Client: The target is a DUF3060 domain-containing protein from Mycobacteriaceae, possibly just one domain of it: MVTAPAAHAIYGDTHIVGQGIRQTVDCNDATLYVLGSQNIINVVGSCWAITVQGSSNTIIADTVVNDITVYGIDQTVFFHNGEPALIDRGRELGMANRLQRVPA

The starting binder is this nanobody: QVQLVESGGGLVQAGGSLRLSCVVSGSISSNYYAGWYRQAPGKQRELVAAITSEGQTVYVDSVKGRFTISKDNAKKTVYLQMNSLKPEDTADYFCNLIDFSRRDYDVWGQGTQVTVSS

In silico complex, binder last:
């Protein structure tokens, strides 16, 4: 079986780009990137990292290993397990975001 | 080291148009997000529009249909065409870029002021 390198690399990072997307995804131990606004993403399995850019996105994750990094404003990332670094680049610019461990 | 320089801001009457430019200097990968944010006086910075290295675009509702984000890879420039401008569009406009190829590397420009008079 032959797959195209970049376009069909199913083991690579996951990118969700849009507005108002409601999806469940599996990071498959890689990084989830979200760009847009008003997206609601449920994440199953384990992520190496989660990166969110935009406004008013909500990510509910299971396990995150390395980091959760947000840019922009009014972003919410909840996670259940792991000890990721919580990096709020929006807060450094005075933008309110919520990065928080929550009970399963 | 990547740097972003915005230009194209200015004073314009309501209903007018402006085109903002964000020139990227330095090396960037083929995997990035670039975006325009704005910050009005006393308000938080908010996303306006964004574009991926593959050309997918996102707009917030307040500018949809009026603003267009685009890019020119040869000139390493990201544009924001702003039409039908309203006084509430008055803000500092900032370009942002996140390069995904080598860890989440992000950079912001210094901003360019847009003032829309009624």
């Amino acid at each position: 079986m032959v797959t195209a390198p970049a376009a069909h690399a199913i083991y690579g990072d996951t990118h969700i780009v849009g507005q108002g997307i409601r999806q469940t995804v599996d990071c498959n131990d890689a990084t989830l990137y979200v760009l847009g606004s008003q997206n609601i993403i449920n994440v199953v399995g384990s992520c190496w990292a989660i990166t969110v850019q935009g406004s008013s996105n909500t990510i509910i994750a299971d396990t995150v290993v390395n980091d959760i990094t947000v840019y922009g404003i009014d972003q919410t990332v909840f996670f259940h397990n792991g000890e990721p670094a919580l990096i709020d680049r929006g807060r450094e610019l005075g933008m309110a975001n919520r990065l928080q461990r929550v009970p399963a | 080291q990547v740097q972003l320089v915005e230009s194209g801001g200015g004073l314009v009457q309501a209903g007018g148009s402006l085109r903002l430019s964000c020139v990227v200097s330095g090396s960037i990968s083929s995997n990035y997000y670039a975006g325009w944010y704005r910050q009005a006086p006393g308000k938080q910075r908010e996303l306006v529009a964004a574009i991926t290295s593959e050309g997918q675009t996102v707009y917030v509702d307040s500018v949809k249909g009026r603003f267009t984000i685009s890019k020119d890879n040869a000139k390493k420039t990201v544009y924001l065409q702003m039409n039908s401008l309203k006084p509430e569009d008055t803000a500092d406009y900032f370009c942002n870029l996140i390069d995904f190829s080598r860890r989440d590397y992000d950079v912001w420009g210094q901003g360019t002021q847009v003032t829309v008079s009624s």

How does it sit on the target?

Consultant: Every structure and outcome here is computed, and none is measured. Numbering runs sequentially along each chain.

The nanobody lies across the target's strands and adjoining loops. In CDR1, its Tyr33 hydrogen bonds to target His15. CDR2 covers target Val17 and Leu35, while CDR3 rests on target Tyr33, Gln53 and Tyr71, with a salt bridge from binder Asp106 to target Arg89. Framework residues, including Tyr37, Leu47 and Trp108, meet the target's loops.

Client: What is the impact of methionine in place of the binder's Tyr33?

Consultant: Predicted binding strength decreases sharply. Besides bonding to target His15, the tyrosine lies against target Val17, Tyr33 and Leu35. With methionine, no reliable pose emerges, perhaps because it cannot donate a hydrogen bond. The starting design remains the parent sequence, meaning the best so far, on which each variant is built.

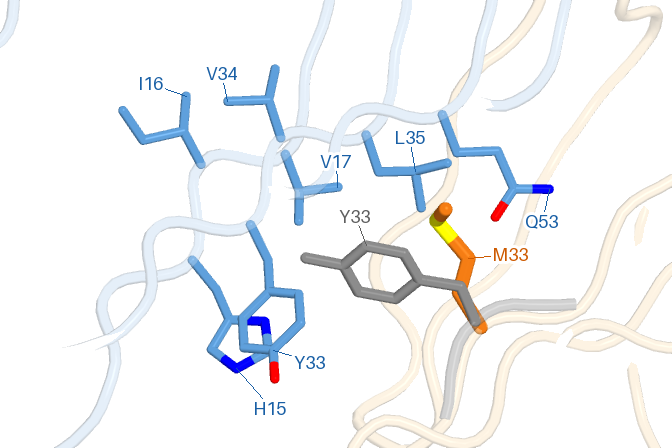
Methionine in place of binder Tyr33, overlaid on the earlier pose near target His15, Val17 and Leu35, with the old side chain gray, the new one orange and target residues blue. The close-ups each come from a single predicted structure, whose polar contacts are dashed; the text goes by what most predictions agree on, which may be fewer bonds.

Client: Take isoleucine in place of Thr52 and threonine in place of Asp104. Stronger binder, weaker binder or no change?

Consultant: A much weaker binder is predicted. In CDR2, Thr52 rests on target Val17, while Asp104 in CDR3 only grazes target Thr69 and Tyr71. The variant cannot be placed with confidence, and neither mutation can be singled out.

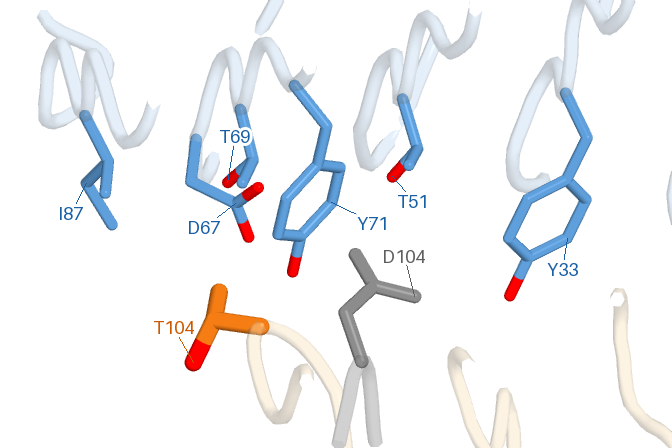
Threonine in place of binder Asp104, near target Asp67, Thr69 and Tyr71.

Client: Does histidine in place of Val58 favour or disfavour binding?

Consultant: It disfavours binding in the predictions. This CDR2 valine fits against target Val17, Gly18 and Gly36. Histidine leaves the pose uncertain, and its larger, polar ring may fit poorly so near the target's backbone.

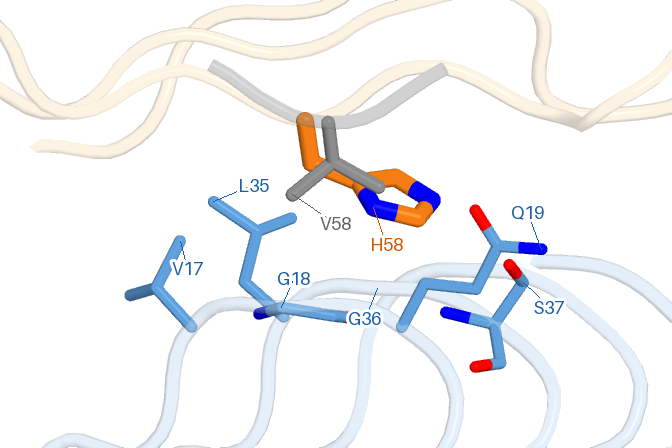
Histidine in place of binder Val58, near target Val17, Gly18 and Gly36.

Client: How do you rate phenylalanine in place of the binder's Tyr33, with arginine in place of Tyr59?

Consultant: Harmful, most likely, with no dependable pose predicted. Phenylalanine keeps the ring but lacks the hydroxyl for bonding to target His15. That is a plausible cause, although Tyr59, a CDR2 residue that brushes target Gln19, changes too.

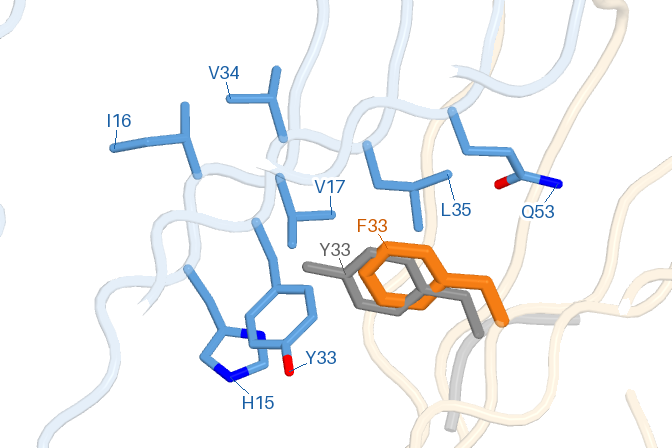
Phenylalanine in place of binder Tyr33, near target His15, Tyr33 and Leu35.

Client: What is the effect of arginine in place of Tyr59, leucine in place of Ile98 and arginine in place of Asp104?

Consultant: Predicted binding strength increases greatly, and this becomes the parent sequence. Where Asp104 hardly reaches the target, Arg104 hydrogen bonds to target Thr51 and forms a salt bridge with target Asp67. In CDR3, Leu98 covers target Gln53 and Tyr71 as isoleucine does, and Arg59 only skims target Gln19. Reversing the charge near an acidic residue may explain the gain, but no variant isolates it.

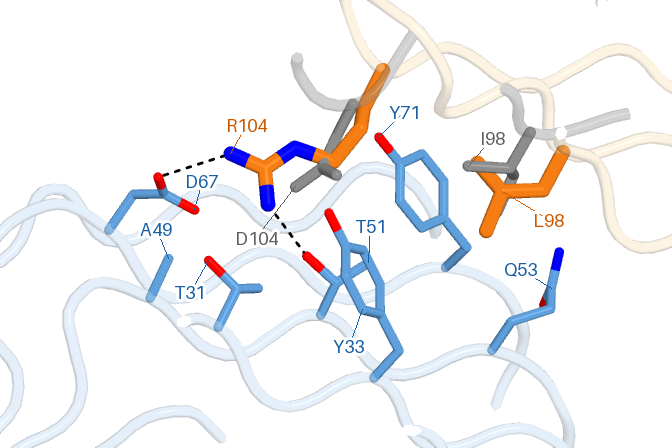
Arginine in place of binder Asp104 and leucine in place of Ile98, near target Thr51, Gln53, Asp67 and Tyr71.

Client: Is the binder stronger, weaker or unchanged with histidine in place of Thr52, isoleucine in place of Leu98 and tryptophan in place of Phe100?

Consultant: Much weaker, as modelled. In the parent sequence, Thr52 meets target Val17, Leu98 meets target Gln53 and Tyr71, and Phe100 in CDR3 meets target His15 and Tyr33. The bulkier rings might crowd these sites, but without a trustworthy pose that is conjecture.

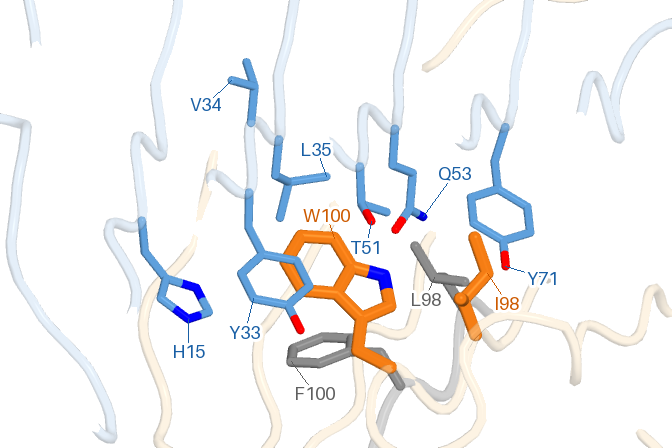
Tryptophan in place of binder Phe100 and isoleucine in place of Leu98, near target His15, Tyr33, Gln53 and Tyr71.

Client: Would glycine in place of Glu54 favour binding or disfavour it?

Consultant: It is predicted to favour binding, and it joins the parent sequence. Neither residue at this CDR2 position keeps a steady hold on the target, and binder Phe100 loses touch with target His15. The contacts do not explain the gain.

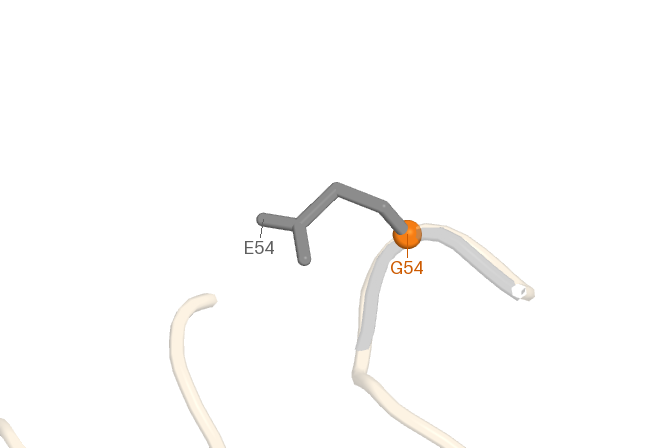
Glycine in place of binder Glu54, with no target residue close enough to be drawn.

Client: Rate isoleucine in place of Arg59, asparagine in place of Leu98 and isoleucine in place of Phe100.

Consultant: Harmful, most likely, though the modelled contacts change little. Ile59 still grazes target Gln19, and Ile100 still meets target Tyr33. Asn98 stays on target Gln53 and Tyr71 and adds a hydrogen bond to that glutamine, while binder Tyr37 loses its own bond to it. Binder Arg104 gains contacts with target Tyr71 and Ile87. Perhaps the loss of nonpolar surface outweighs these additions.

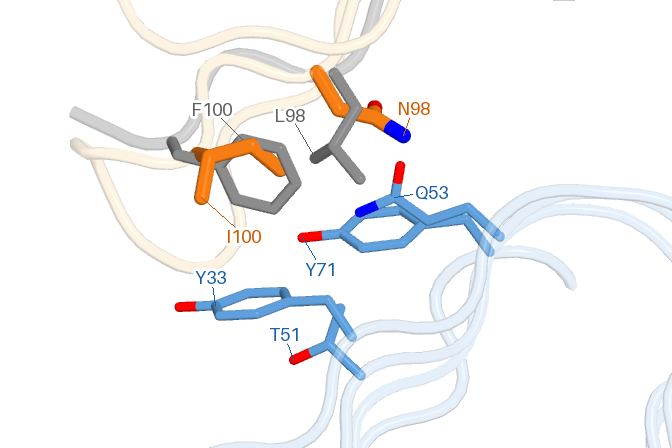
Asparagine in place of binder Leu98 and isoleucine in place of Phe100, near target Tyr33, Gln53 and Tyr71.

Client: What happens to binding with glycine in place of Phe100 and arginine in place of Tyr105?

Consultant: Its computed strength decreases steeply, and the pose becomes unclear. Glycine removes the ring that lies on target Tyr33 and may loosen CDR3. Binder Tyr105 scarcely touches target Tyr71, but its replacement could also contribute.

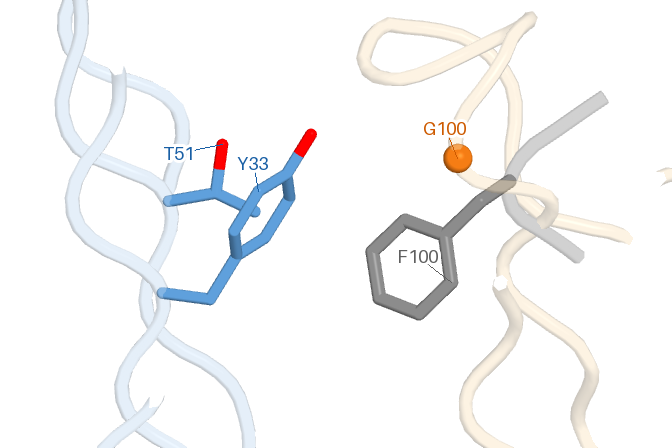
Glycine in place of binder Phe100, near target Tyr33 and Thr51.

Client: How would you sort asparagine in place of the binder's Tyr33, with tyrosine in place of Arg59: stronger, weaker or no change?

Consultant: A stronger binder is predicted, and both mutations enter the parent sequence. Binder Tyr33 bonds to target His15 and leans on target Leu35 and Gln53. Asn33 instead hydrogen bonds to that glutamine, while binder Tyr37 and Asn96 give up their bonds to it. The restored Tyr59, like the arginine, just brushes target Gln19. Amides both donate and accept hydrogen bonds, so the new pairing may be what helps, though the mutations come together.

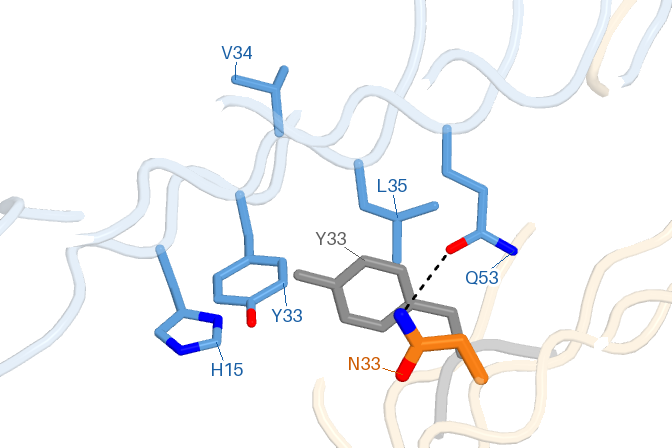
Asparagine in place of binder Tyr33, near target His15, Leu35 and Gln53.

Client: Is binding favoured or disfavoured by aspartate in place of Asn33, tyrosine in place of Gln56 and leucine in place of Tyr59?

Consultant: Strongly disfavoured, by prediction. Asp33 touches target Leu35 but lacks the bond to target Gln53, possibly because a carboxylate cannot donate one. In CDR2, Tyr56 loses the glutamine's contact with target Val17. Leu59 remains marginal at target Gln19, and binder Val58 slips off that residue. Any of these changes could matter.

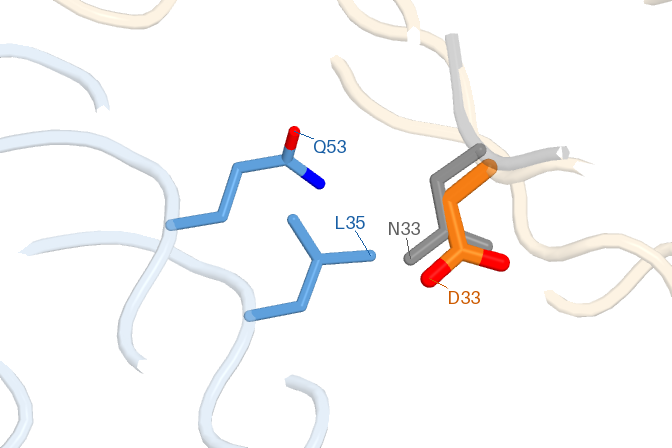
Aspartate in place of binder Asn33, near target Leu35 and Gln53.

Client: What is your rating of valine in place of Ala50 and arginine in place of Leu98?

Consultant: Very harmful, most likely, and no convincing pose is predicted. Ala50 in CDR2 sits against target Leu35, and Leu98 against target Gln53 and Tyr71. Valine may be too bulky for the first site, or arginine too long and charged for the second.

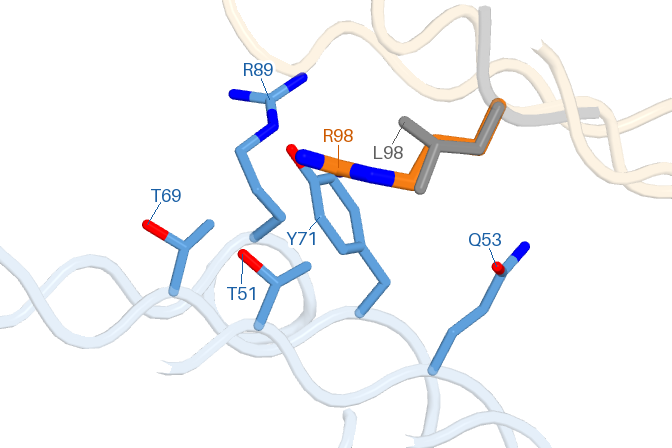
Arginine in place of binder Leu98, overlaid on the earlier pose near target Gln53, Tyr71 and Arg89.

Client: Identify the impact of leucine in place of Val58 and isoleucine in place of Leu98.

Consultant: Predicted binding strength is essentially unaffected, so the parent sequence stays. Leu58 keeps target Gly18 and Gly36 but trades target Val17 and Gln19 for Leu35. Ile98 retains target Gln53 and Tyr71, although binder Phe100 leaves target Tyr33. Together, these similar aliphatic side chains seem tolerated.

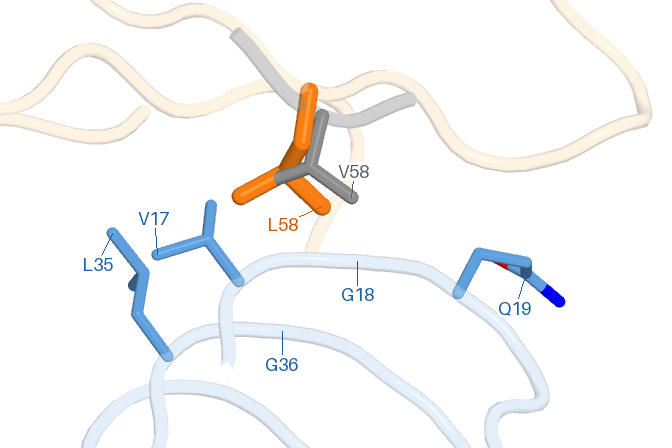
Leucine in place of binder Val58, near target Val17, Gly18, Leu35 and Gly36.

Client: Stronger, weaker or no change for alanine in place of Val58 and tyrosine in place of Phe100?

Consultant: A much weaker binder is expected. Ala58 reaches target Val17 and Gly18 but no longer Gln19 or Gly36, and binder Arg45 loses target Ile73. Tyr100 keeps the contact with target Tyr33. Alanine may underfill its site, though the added hydroxyl at position 100 could also carry a cost.

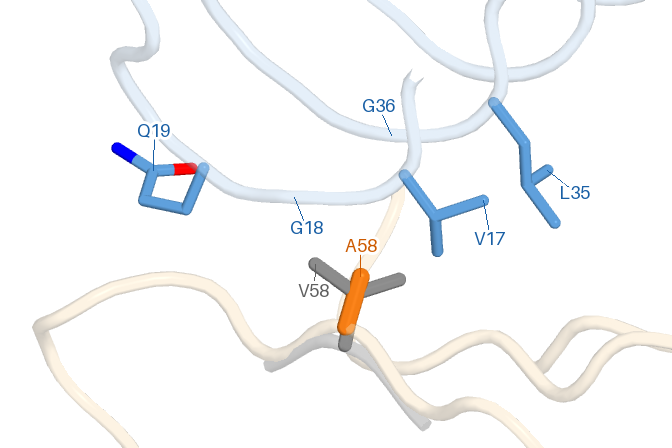
Alanine in place of binder Val58, near target Val17, Gly18, Gln19 and Gly36.

Client: Does glycine in place of Asn33 work for or against binding?

Consultant: It heavily disfavours predicted binding. The side-chain bond to target Gln53 disappears, and CDR3 contacts shift. Binder Leu98 leaves target Tyr71 for Leu35, and Phe100 loses target Tyr33. New bonds from binder Asp99 to target Gln53 and Tyr71 apparently fail to compensate. The asparagine may help hold the surrounding interface in position.

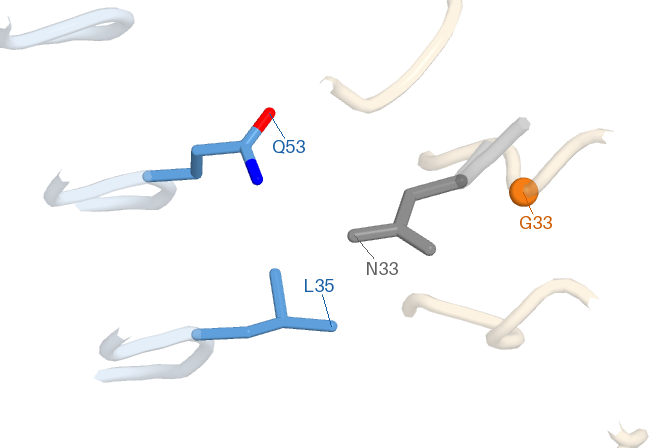
Glycine in place of binder Asn33, near target Leu35 and Gln53.

Client: Rate leucine in place of Phe100, asparagine in place of Arg104 and leucine in place of Asp106.

Consultant: Very harmful to predicted binding, most likely. Leu100 loses the ring's contact with target Tyr33. Asn104 bonds to target Tyr71 and Arg89 instead of Thr51. Leu106 still touches target Tyr71 but cannot form the salt bridge with target Arg89. The share of each mutation is unknown.

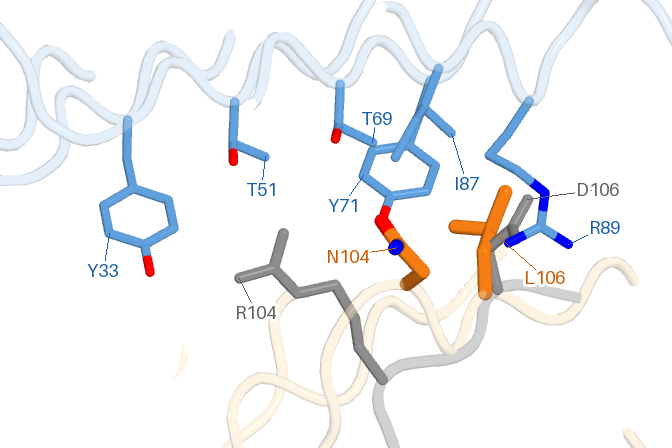
Asparagine in place of binder Arg104 and leucine in place of Asp106, near target Thr51, Tyr71 and Arg89.

Client: How does phenylalanine in place of Asp106 affect binding strength?

Consultant: Modelled binding strength decreases. The aspartate lies against target Tyr71 and pairs with target Arg89, whereas phenylalanine makes no lasting contact. Binder Tyr105 picks up both target residues, but its packing probably cannot replace the charge pairing.

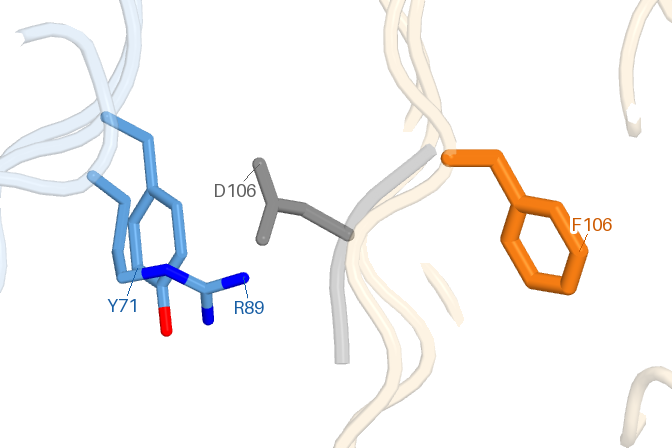
Phenylalanine in place of binder Asp106, near target Tyr71 and Arg89.

Client: Which design comes out best overall?

Consultant: The current parent sequence: QVQLVESGGGLVQAGGSLRLSCVVSGSISSNYNAGWYRQAPGKQRELVAAITSGGQTVYVDSVKGRFTISKDNAKKTVYLQMNSLKPEDTADYFCNLLDFSRRRYDVWGQGTQVTVSS

It carries asparagine in place of Tyr33, glycine in place of Glu54, leucine in place of Ile98 and arginine in place of Asp104, with position 59 back to tyrosine. Its predicted binding is far better than that of the starting design, and its interface is modelled with confidence.

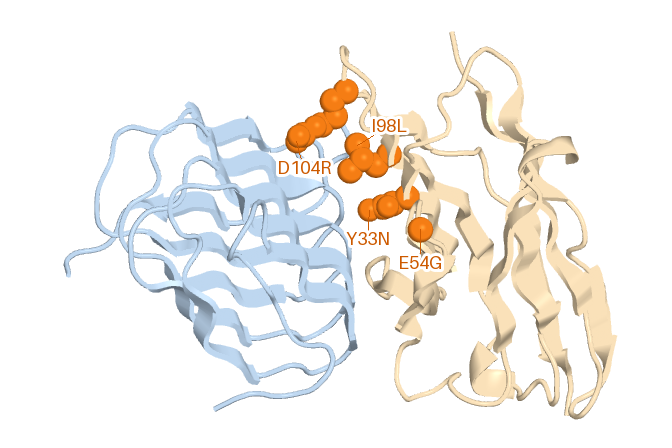
The whole final complex, with the target pale blue, the binder pale orange and side chains that differ from the start as orange spheres.

Client: So what does this target want from a binder?

Consultant: The predictions favour an uncharged, hydrogen-bonding side chain at binder position 33, preferably asparagine facing target Gln53. They favour medium aliphatic residues at 58, over target Gly18 and Gly36, and at 98, over target Gln53 and Tyr71. Elsewhere in CDR3, they favour phenylalanine at 100 against target Tyr33, aspartate at 106 opposite target Arg89, and arginine at 104. That arginine keeps its bond to target Thr51 in the final design, though not its salt bridge. Glycine is preferred at binder position 54, for no evident reason. The framework also contacts the target's loops, but no variant tests those residues.

Single mutations argue against methionine or glycine at binder position 33, histidine at 58 and phenylalanine at 106. Combined mutations suggest, less firmly, avoiding phenylalanine or aspartate at 33, extra bulk at 50 and 52, alanine at 58, polar or charged residues at 98, and replacements for Phe100.